# Changes to an antibody Fv against a GntR family regulator

Target, a GntR family transcriptional regulator from Actinomycetes: MSLPEQLEEEIVLGLRFPRERLVEDELMRAFSAKRHVVRSALQELESRGLVERKPNVGAFVKAYTAKEVRDLYAVRELLEVHCARLIAVPVPAERLDELVEIQRRHDAGVETGQLHEVMKANTAFHRTLFGLSDNTVLVDAIQRHAQMAHAIRSVTVTSPEYLARSRNEHWAMIEALRAGDPETLAETCREHLLPSRDAYLNRLTAP

Starting Fv: VH: EVQLQESGPSLVKPSQTLSLTCSVTGDSVTRNPWSWIRKFPGNKLEYMGYIGSKGYINYHPSLKSRISITRDTSKNQHYLQLSSVTTEDTATYYCANGSRDYWGEGTLVTVSA VL: DIVLTQSPATLSVTPGDSVSLSCRASQSVDYSLHWYQQKSHESPRLLIKYTSMLASGIPSRFSGSGSGTDFTLSINSVETEDFGMYFCQQRGSRPWTFGGGTKLEIK

Predicted structure:
Amino acid sequence: MSLPEQLEEEIVLGLRFPRERLVEDELMRAFSAKRHVVRSALQELESRGLVERKPNVGAFVKAYTAKEVRDLYAVRELLEVHCARLIAVPVPAERLDELVEIQRRHDAGVETGQLHEVMKANTAFHRTLFGLSDNTVLVDAIQRHAQMAHAIRSVTVTSPEYLARSRNEHWAMIEALRAGDPETLAETCREHLLPSRDAYLNRLTAP
Amino acid sequence: EVQLQESGPSLVKPSQTLSLTCSVTGDSVTRNPWSWIRKFPGNKLEYMGYIGSKGYINYHPSLKSRISITRDTSKNQHYLQLSSVTTEDTATYYCANGSRDYWGEGTLVTVSA
Amino acid sequence: DIVLTQSPATLSVTPGDSVSLSCRASQSVDYSLHWYQQKSHESPRLLIKYTSMLASGIPSRFSGSGSGTDFTLSINSVETEDFGMYFCQQRGSRPWTFGGGTKLEIK
């Protein structure tokens, strides 16, 4: 994995929290990387919305305002719900089996607390799910906005309750596909966005 | 609020076709899968089949040669037909939506000579 | 077809007791296992979906657990309104099948 990929993963897994300072010397040691490589990775992650650089102060894990969170998740809902409604039913058995296999890896990660495996399987699940629309432009747009949300999702990623809910919602999506029911799929996709959004917003307004 | 109501005959003779209607209010037959389930004497439940939101049909394999589930979007109804019935088809028949939050009251259909 | 075996067939309890009902699948259904309650002269009511998720309006004294082939419905402090039949259903493989039911009755 490249350094920007490794650092993004640490943000997603909640090993680095919103507003956390990303100190170049520490990153150089942690990743055994030269300074220019670390700087390039921070610039790349800034362009993806995961890192915020403040001139003469340093680099930080992006902290979204309440408005930015609501705006981002409104776009995610628009794209993901629409994509779910476009999926042609019935889904070919081979493609559905692929999705089920990914979800079984997600199940195993949730059951054993292997958060790295949960994150990998979750990403693969959603890309494969929306890929059933066969619209690669839409899938890429969905993925870009989901990546921007990784810092927001970090607040729930270690919660067993949220992980179990996420697992159950993935199975609900699979059942909707088996039933030939894109409207139930779309509603499940909409609800699936709420836990991380709401948890992050609640932290911003908590006393 | 969603309401489902089954209607049809309570007595059917062997070899005839059982025909039931499920009338839906508060939702559209095009938004959800709509299912038929039956409960036999002795509390055995059987999922008979469904019609999907885009009209996709799935039937229990043991019923495939005898069952037809259809819908009429203008009347907001869906229908069950089960041909060549025997006394073993005596059961309470339910319709339900895909989320399973809403079920009809059920209708007992007795198949006897 | 996946066979779901529910045990016990009948469970006699006093209101206030806590109970567990078992559902075993003949092969893995992953997390696609759901529970229904049916009281006398009523239609079935969905209690638990996806092994552990409470359906809308279901009291928190109900809970579910398990995965794969072994599943449990638990009722903490049974109330008089809880007596009736309980069915599990799998949707992991077609045809979707139900268990034979457990009757929860007053002792």

Binder residues are marked HC (heavy chain) or LC (light chain), and unmarked residues belong to the target. Numbering is sequential along each chain.

The site was largely helical and rich in charged residues. The starting LC covered W171 and E175 and reached R104, D107 and E111, while the HC lay against R178 to P182 and near V89. All structures and outcomes came from computational prediction, with nothing measured in an assay. Each trial was compared with the best design so far, called the reference.

## Trial 1: HC G52N

Once HC G52N was made, the predicted interaction with the target was strengthened. The glycine, in CDR-H2, had only grazed A179 and G180. Asparagine packed against D181 and hydrogen-bonded to it, plausibly giving this acidic loop residue a donor that glycine could not offer. The variant became the reference.

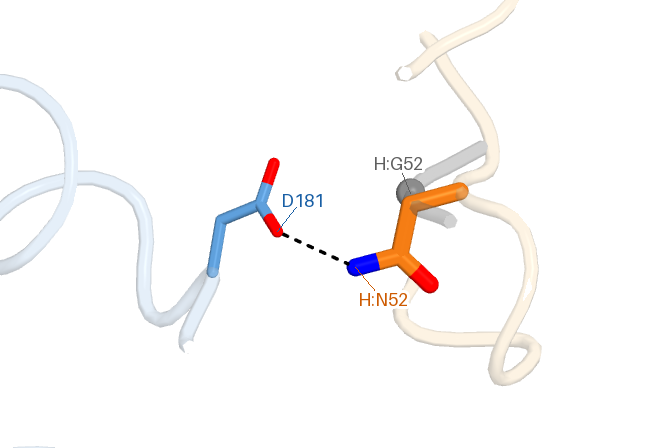
HC G52N beside D181, with the old binder laid onto the new pose, the old side chain in gray, the new in orange and the target in blue. Only one of the repeated predictions is pictured each time, with dashes for its possible hydrogen bonds; the text counts only contacts that most of the models share.

## Trial 2: HC Y56F + LC Y31W + LC R91N

HC Y56F + LC Y31W + LC R91N greatly destabilized the modelled complex, and the reference stood. No reliable pose emerged. LC Y31 had packed against D107, R167 and W171 and hydrogen-bonded to E111, LC R91 had rested on E175, and HC Y56 had been peripheral. The bulkier tryptophan, lacking tyrosine's hydroxyl, may have fitted poorly, but no change was isolated.

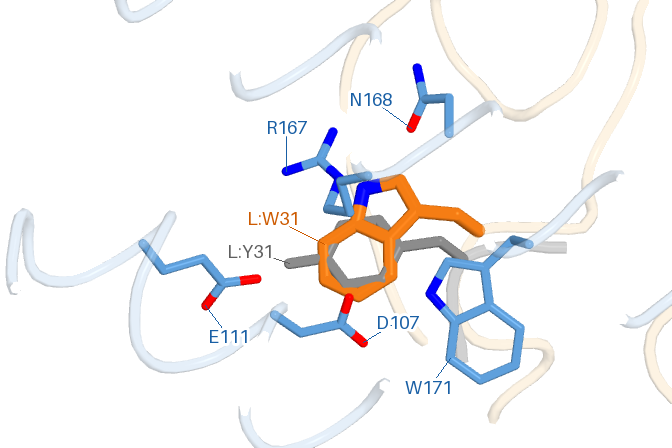
LC Y31W with D107, E111, R167, N168 and W171.

## Trial 3: LC M53Q

Following LC M53Q, the complex was predicted to be about equally stable. Both side chains only brushed N168 from CDR-L2, so the added polarity apparently found little use. A hydrogen bond appeared between LC R94 and the R178 backbone without evident benefit. The change was not kept.

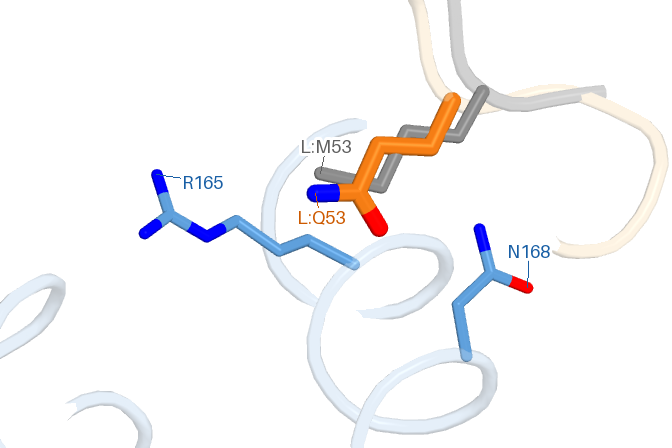
LC M53Q near R165 and N168.

## Trial 4: HC W34L + HC K54R

HC W34L + HC K54R amounted to an upgrade in predicted binding, and both were carried forward. The lysine had lain against E183, whereas arginine, with its longer reach and extra donors, hydrogen-bonded to the R85 backbone and touched P182. HC position 34 made no lasting contact with either side chain, though an indirect contribution remained possible. Elsewhere, HC N52 moved its hydrogen bond from D181 to the G180 backbone, and LC S52 gained one to N168.

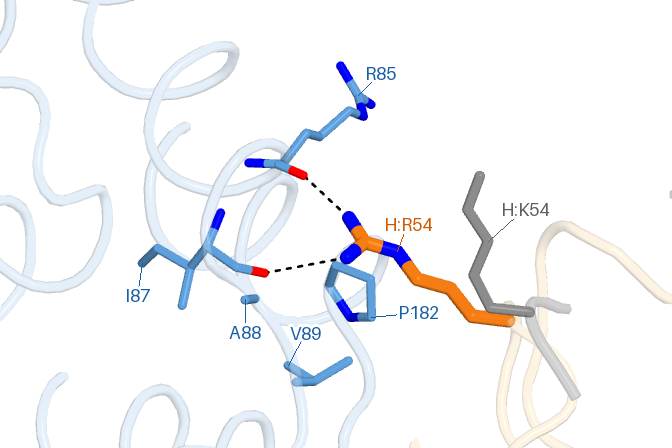
HC K54R with R85, V89 and P182, the old binder laid onto the new pose.

## Trial 5: HC R54L + HC R100G + LC R91V

Against the reference, HC R54L + HC R100G + LC R91V lost heavily on predicted binding and was discarded. The binder could not be placed with confidence. Leucine could not reproduce the HC R54 hydrogen bond to R85, and valine offered less reach toward E175 than LC R91. HC R100 had only skimmed E183 and T184. Removing three positive charges near acidic residues may also have mattered.

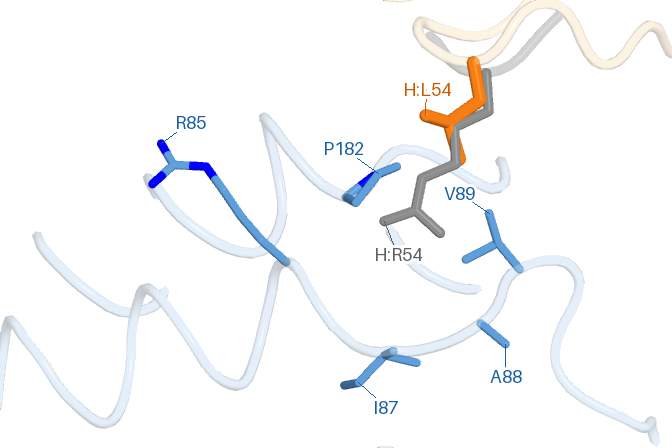
HC R54L with R85, V89 and P182, the variant laid onto the earlier design's pose.

## Trial 6: LC S52D

Once LC S52D was made, the predicted interaction was undermined, so serine stayed. Aspartate preserved the hydrogen bond to N168 and added a salt bridge to R167, so the contacts did not explain the loss. One possibility is that stripping water from the carboxylate cost more than the ion pair returned.

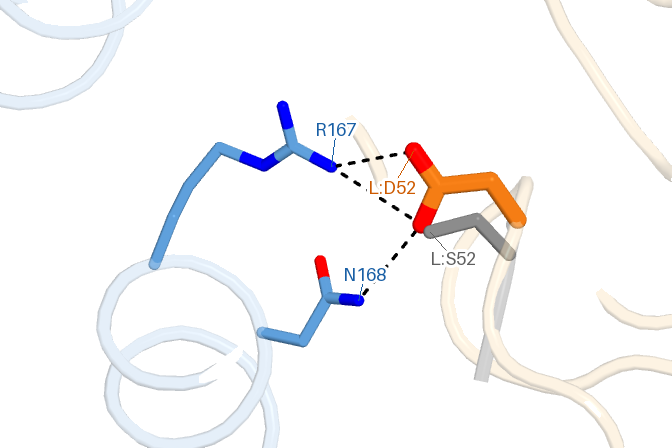
LC S52D beside R167 and N168.

## Trial 7: LC D30E + LC S52P

The outcome of LC D30E + LC S52P was a strongly destabilized model with no dependable pose, and neither was retained. LC D30 had formed a salt bridge with R104 and contacted W171, close to the like-charged D107. Glutamate kept the charge but extended it. Proline removed the hydroxyl of LC S52, which had bonded to N168, and may have strained CDR-L2. Either change could have been responsible.

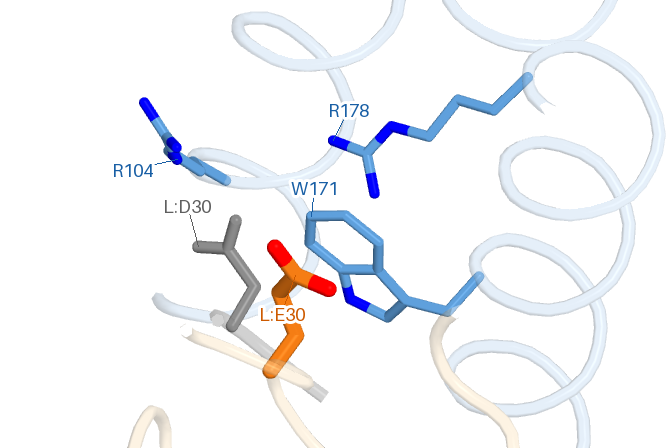
LC D30E with R104, W171 and R178.

## Trial 8: HC P33H + LC Y31V

Following HC P33H + LC Y31V, the predicted complex was far less stable and its geometry uncertain. Valine was probably too short to span D107, R167 and W171, and its side chain could not hydrogen-bond to E111. Histidine also replaced a proline that had rested on D181, which left the cause unresolved. The reference was unchanged.

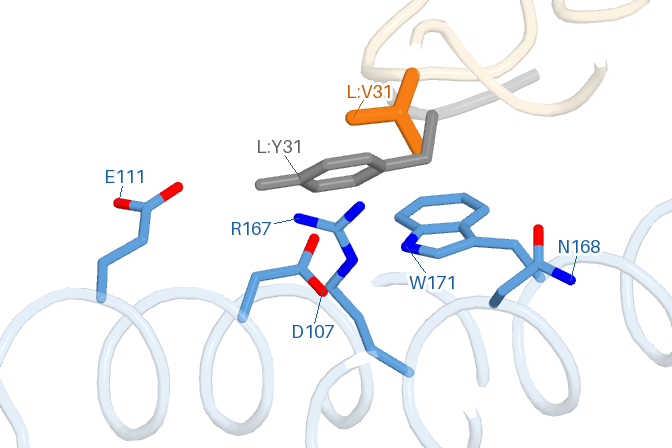
LC Y31V with D107, E111, R167, N168 and W171.

## Trial 9: LC Y50R

LC Y50R was a large downgrade to predicted binding and was rejected. This CDR-L2 tyrosine had lain across N168, W171, A172 and E175 while hydrogen-bonding to E175. Arginine gave no trustworthy pose, although its charge complemented E175. As a lone change, it suggested that a flexible cation could not stand in for a flat ring and hydroxyl on this helix face.

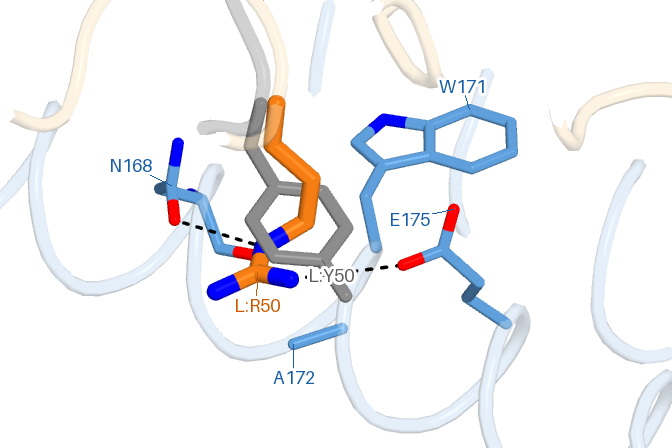
LC Y50R with N168, W171, A172 and E175.

## Trial 10: LC R94L

Against the reference, LC R94L likely won on predicted binding, and it was adopted. The CDR-L3 arginine had hydrogen-bonded to the R178 backbone, while leucine hardly reached that residue. LC S32 gained packing against E175. Removing a positive charge near R178, or letting the LC settle more closely, may have outweighed the lost bond.

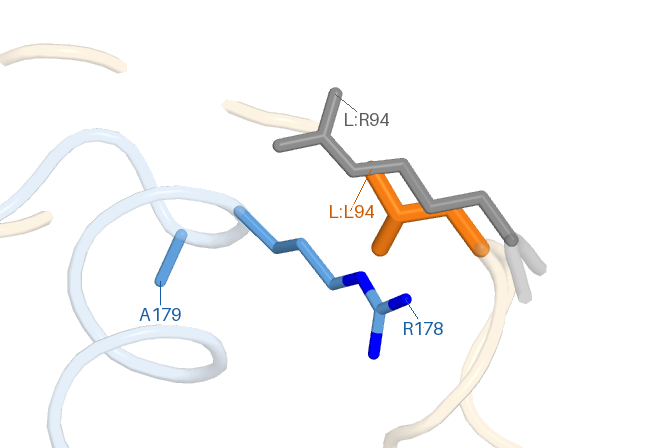
LC R94L near R178 and A179.

## Trial 11: HC Y56F + LC Y31P + LC Y50S

Once HC Y56F + LC Y31P + LC Y50S was introduced, the predicted interaction was severely undermined, and the reference stood. No convincing pose was found. Both LC rings against W171 were gone, along with the hydroxyls that had reached E111 and E175. That loss seemed a likelier cause than the change at HC Y56, which had only grazed A179.

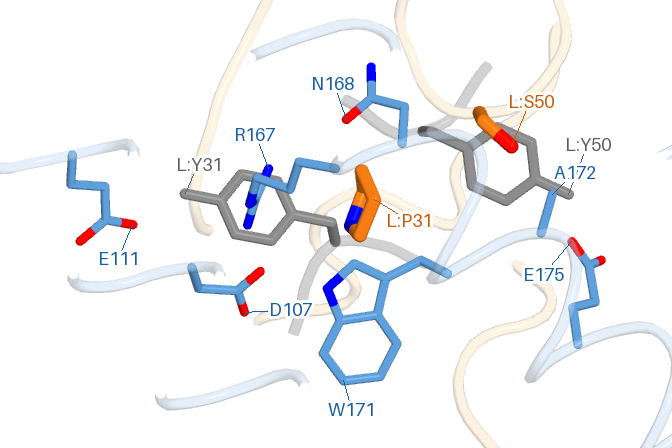
LC Y31P + LC Y50S with E111, R167, W171, E175 and their neighbours.

## Trial 12: HC Y50L + HC Y56G + LC G92Q

HC Y50L + HC Y56G + LC G92Q left the computed stability about unchanged and was not carried forward. Leucine maintained the packing of HC Y50 on A179, and HC Y56 had little contact to lose. LC Q92 kept the backbone hydrogen bond to R178 and added another, while LC S32 lost its packing on E175. Small gains and losses may have cancelled.

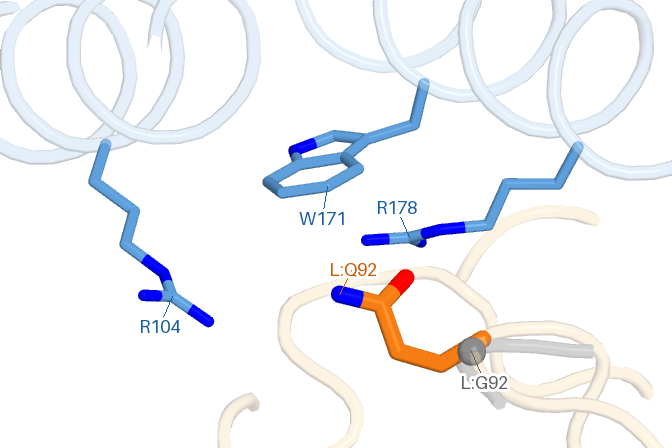
LC G92Q with R104, W171 and R178.

## Trial 13: HC N32Q + HC P33L + HC S99F

Following HC N32Q + HC P33L + HC S99F, the modelled complex was more stable, and all three entered the reference. In CDR-H3, the serine had made no persistent contact, whereas phenylalanine packed against E175, A176 and T184. In CDR-H1, leucine turned a glancing contact with D181 into packing, and glutamine just reached the same residue. Added nonpolar contact probably helped, although the individual contributions were not separated.

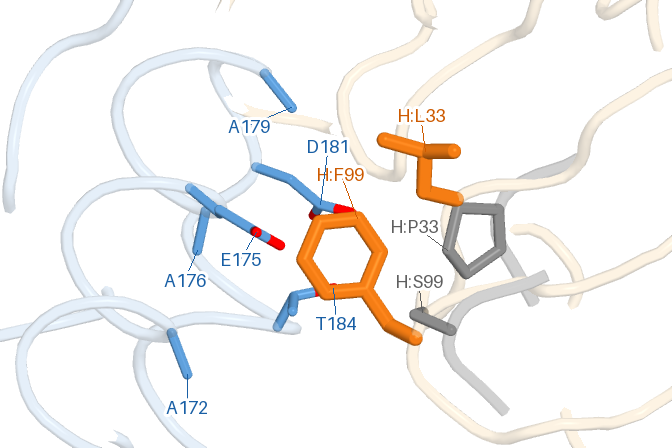
HC S99F + HC P33L with E175, A176, D181 and T184.

## Trial 14: LC D30S

LC D30S was a neutral change for predicted binding, and aspartate was retained. Serine still touched W171 but gave up both the R104 salt bridge and the like-charge approach to D107, effects that may have offset each other. LC Y31 lost its contacts with D107 and E111, and LC S32 its packing on E175, while HC R54 gained contact with V89.

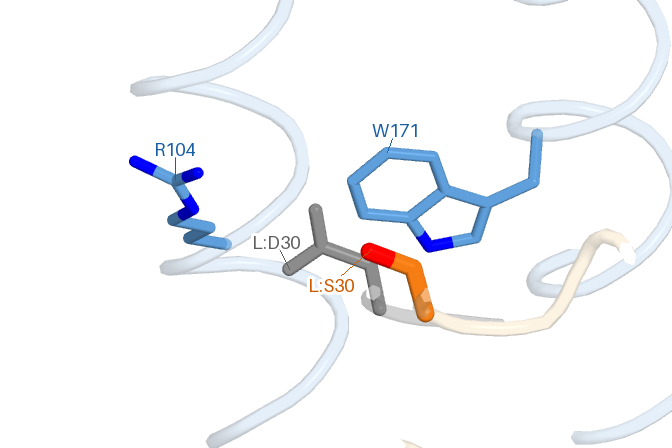
LC D30S beside R104 and W171.

## Trial 15: LC R91K

Against the reference, LC R91K likely tied on predicted binding. The arginine by then both packed against E175 and formed a salt bridge with it, and lysine did the same. Either long, positively charged side chain therefore appeared adequate. Arginine stayed.

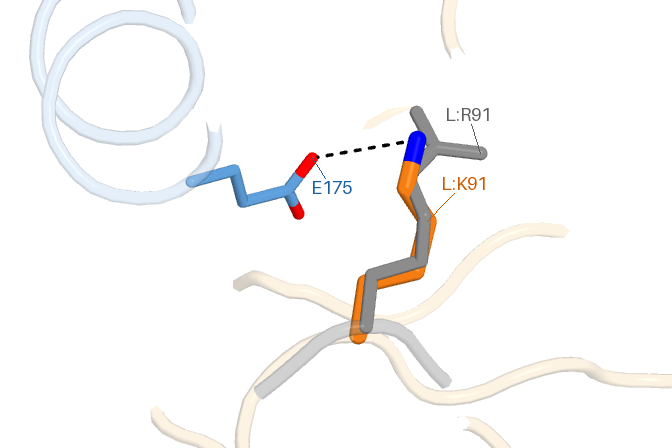
LC R91K beside E175.

## Trial 16: HC Y50A + LC S52R

HC Y50A + LC S52R destabilized the predicted complex and was dropped. Alanine lost the packing of HC Y50 on A179, and LC W96 lost its contact there too, although HC F99 gained one with D181. LC S52 had by then only brushed R167 and N168. Arginine in its place formed a salt bridge with E111 but approached the like-charged R167. Uncovering A179, charge repulsion or both could have caused the loss.

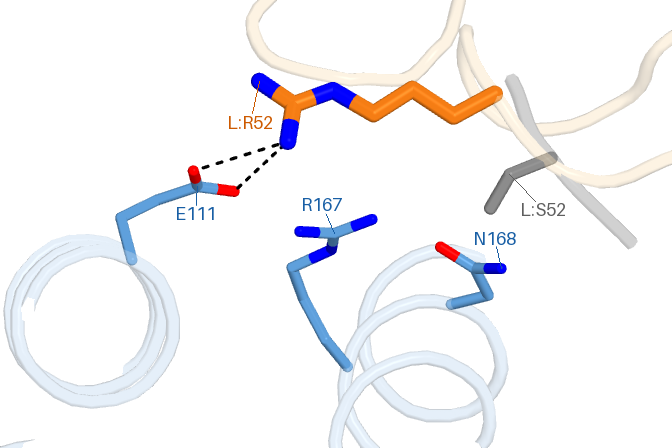
LC S52R with E111, R167 and N168.

## The resulting design

The best design carried HC N32Q + HC P33L + HC W34L + HC G52N + HC K54R + HC S99F + LC R94L. It was predicted to bind far better than the start, with a confidently modelled interface.

Final Fv: VH: EVQLQESGPSLVKPSQTLSLTCSVTGDSVTRQLLSWIRKFPGNKLEYMGYINSRGYINYHPSLKSRISITRDTSKNQHYLQLSSVTTEDTATYYCANGFRDYWGEGTLVTVSA VL: DIVLTQSPATLSVTPGDSVSLSCRASQSVDYSLHWYQQKSHESPRLLIKYTSMLASGIPSRFSGSGSGTDFTLSINSVETEDFGMYFCQQRGSLPWTFGGGTKLEIK

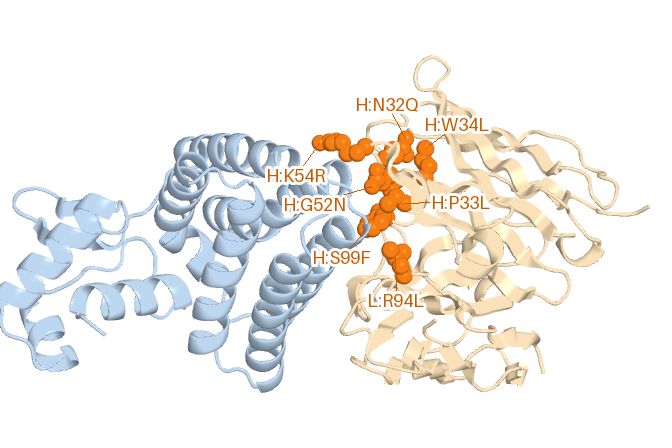
The whole final complex, with the target in pale blue, the binder in pale orange and side chains that differ from the start as orange spheres.

## What the target wanted from a binder

The predictions favored tyrosines at LC 31 and LC 50 against W171, with the clearest evidence at LC 50. They also favored surrounding E175 with hydrogen-bond donors (LC S32, LC H34 and LC Y50) and arginine or lysine at LC 91. Leucine was preferred to arginine at LC 94, near R178.

On the HC, the favored designs had asparagine at HC 52 for the A179 to D181 segment and a large side chain, tyrosine or leucine, at HC 50 over A179. Arginine at HC 54 reached the R85 backbone, and leucine at HC 33 and phenylalanine at HC 99 added nonpolar packing, though each arrived with other changes. LC 53 tolerated glutamine, and LC 30 tolerated serine.

The predictions disfavored every variant that replaced either of the two LC tyrosines, removed the charge at LC 91, or put a charged residue or proline at LC 52. A new salt bridge was not in itself enough to improve predicted binding.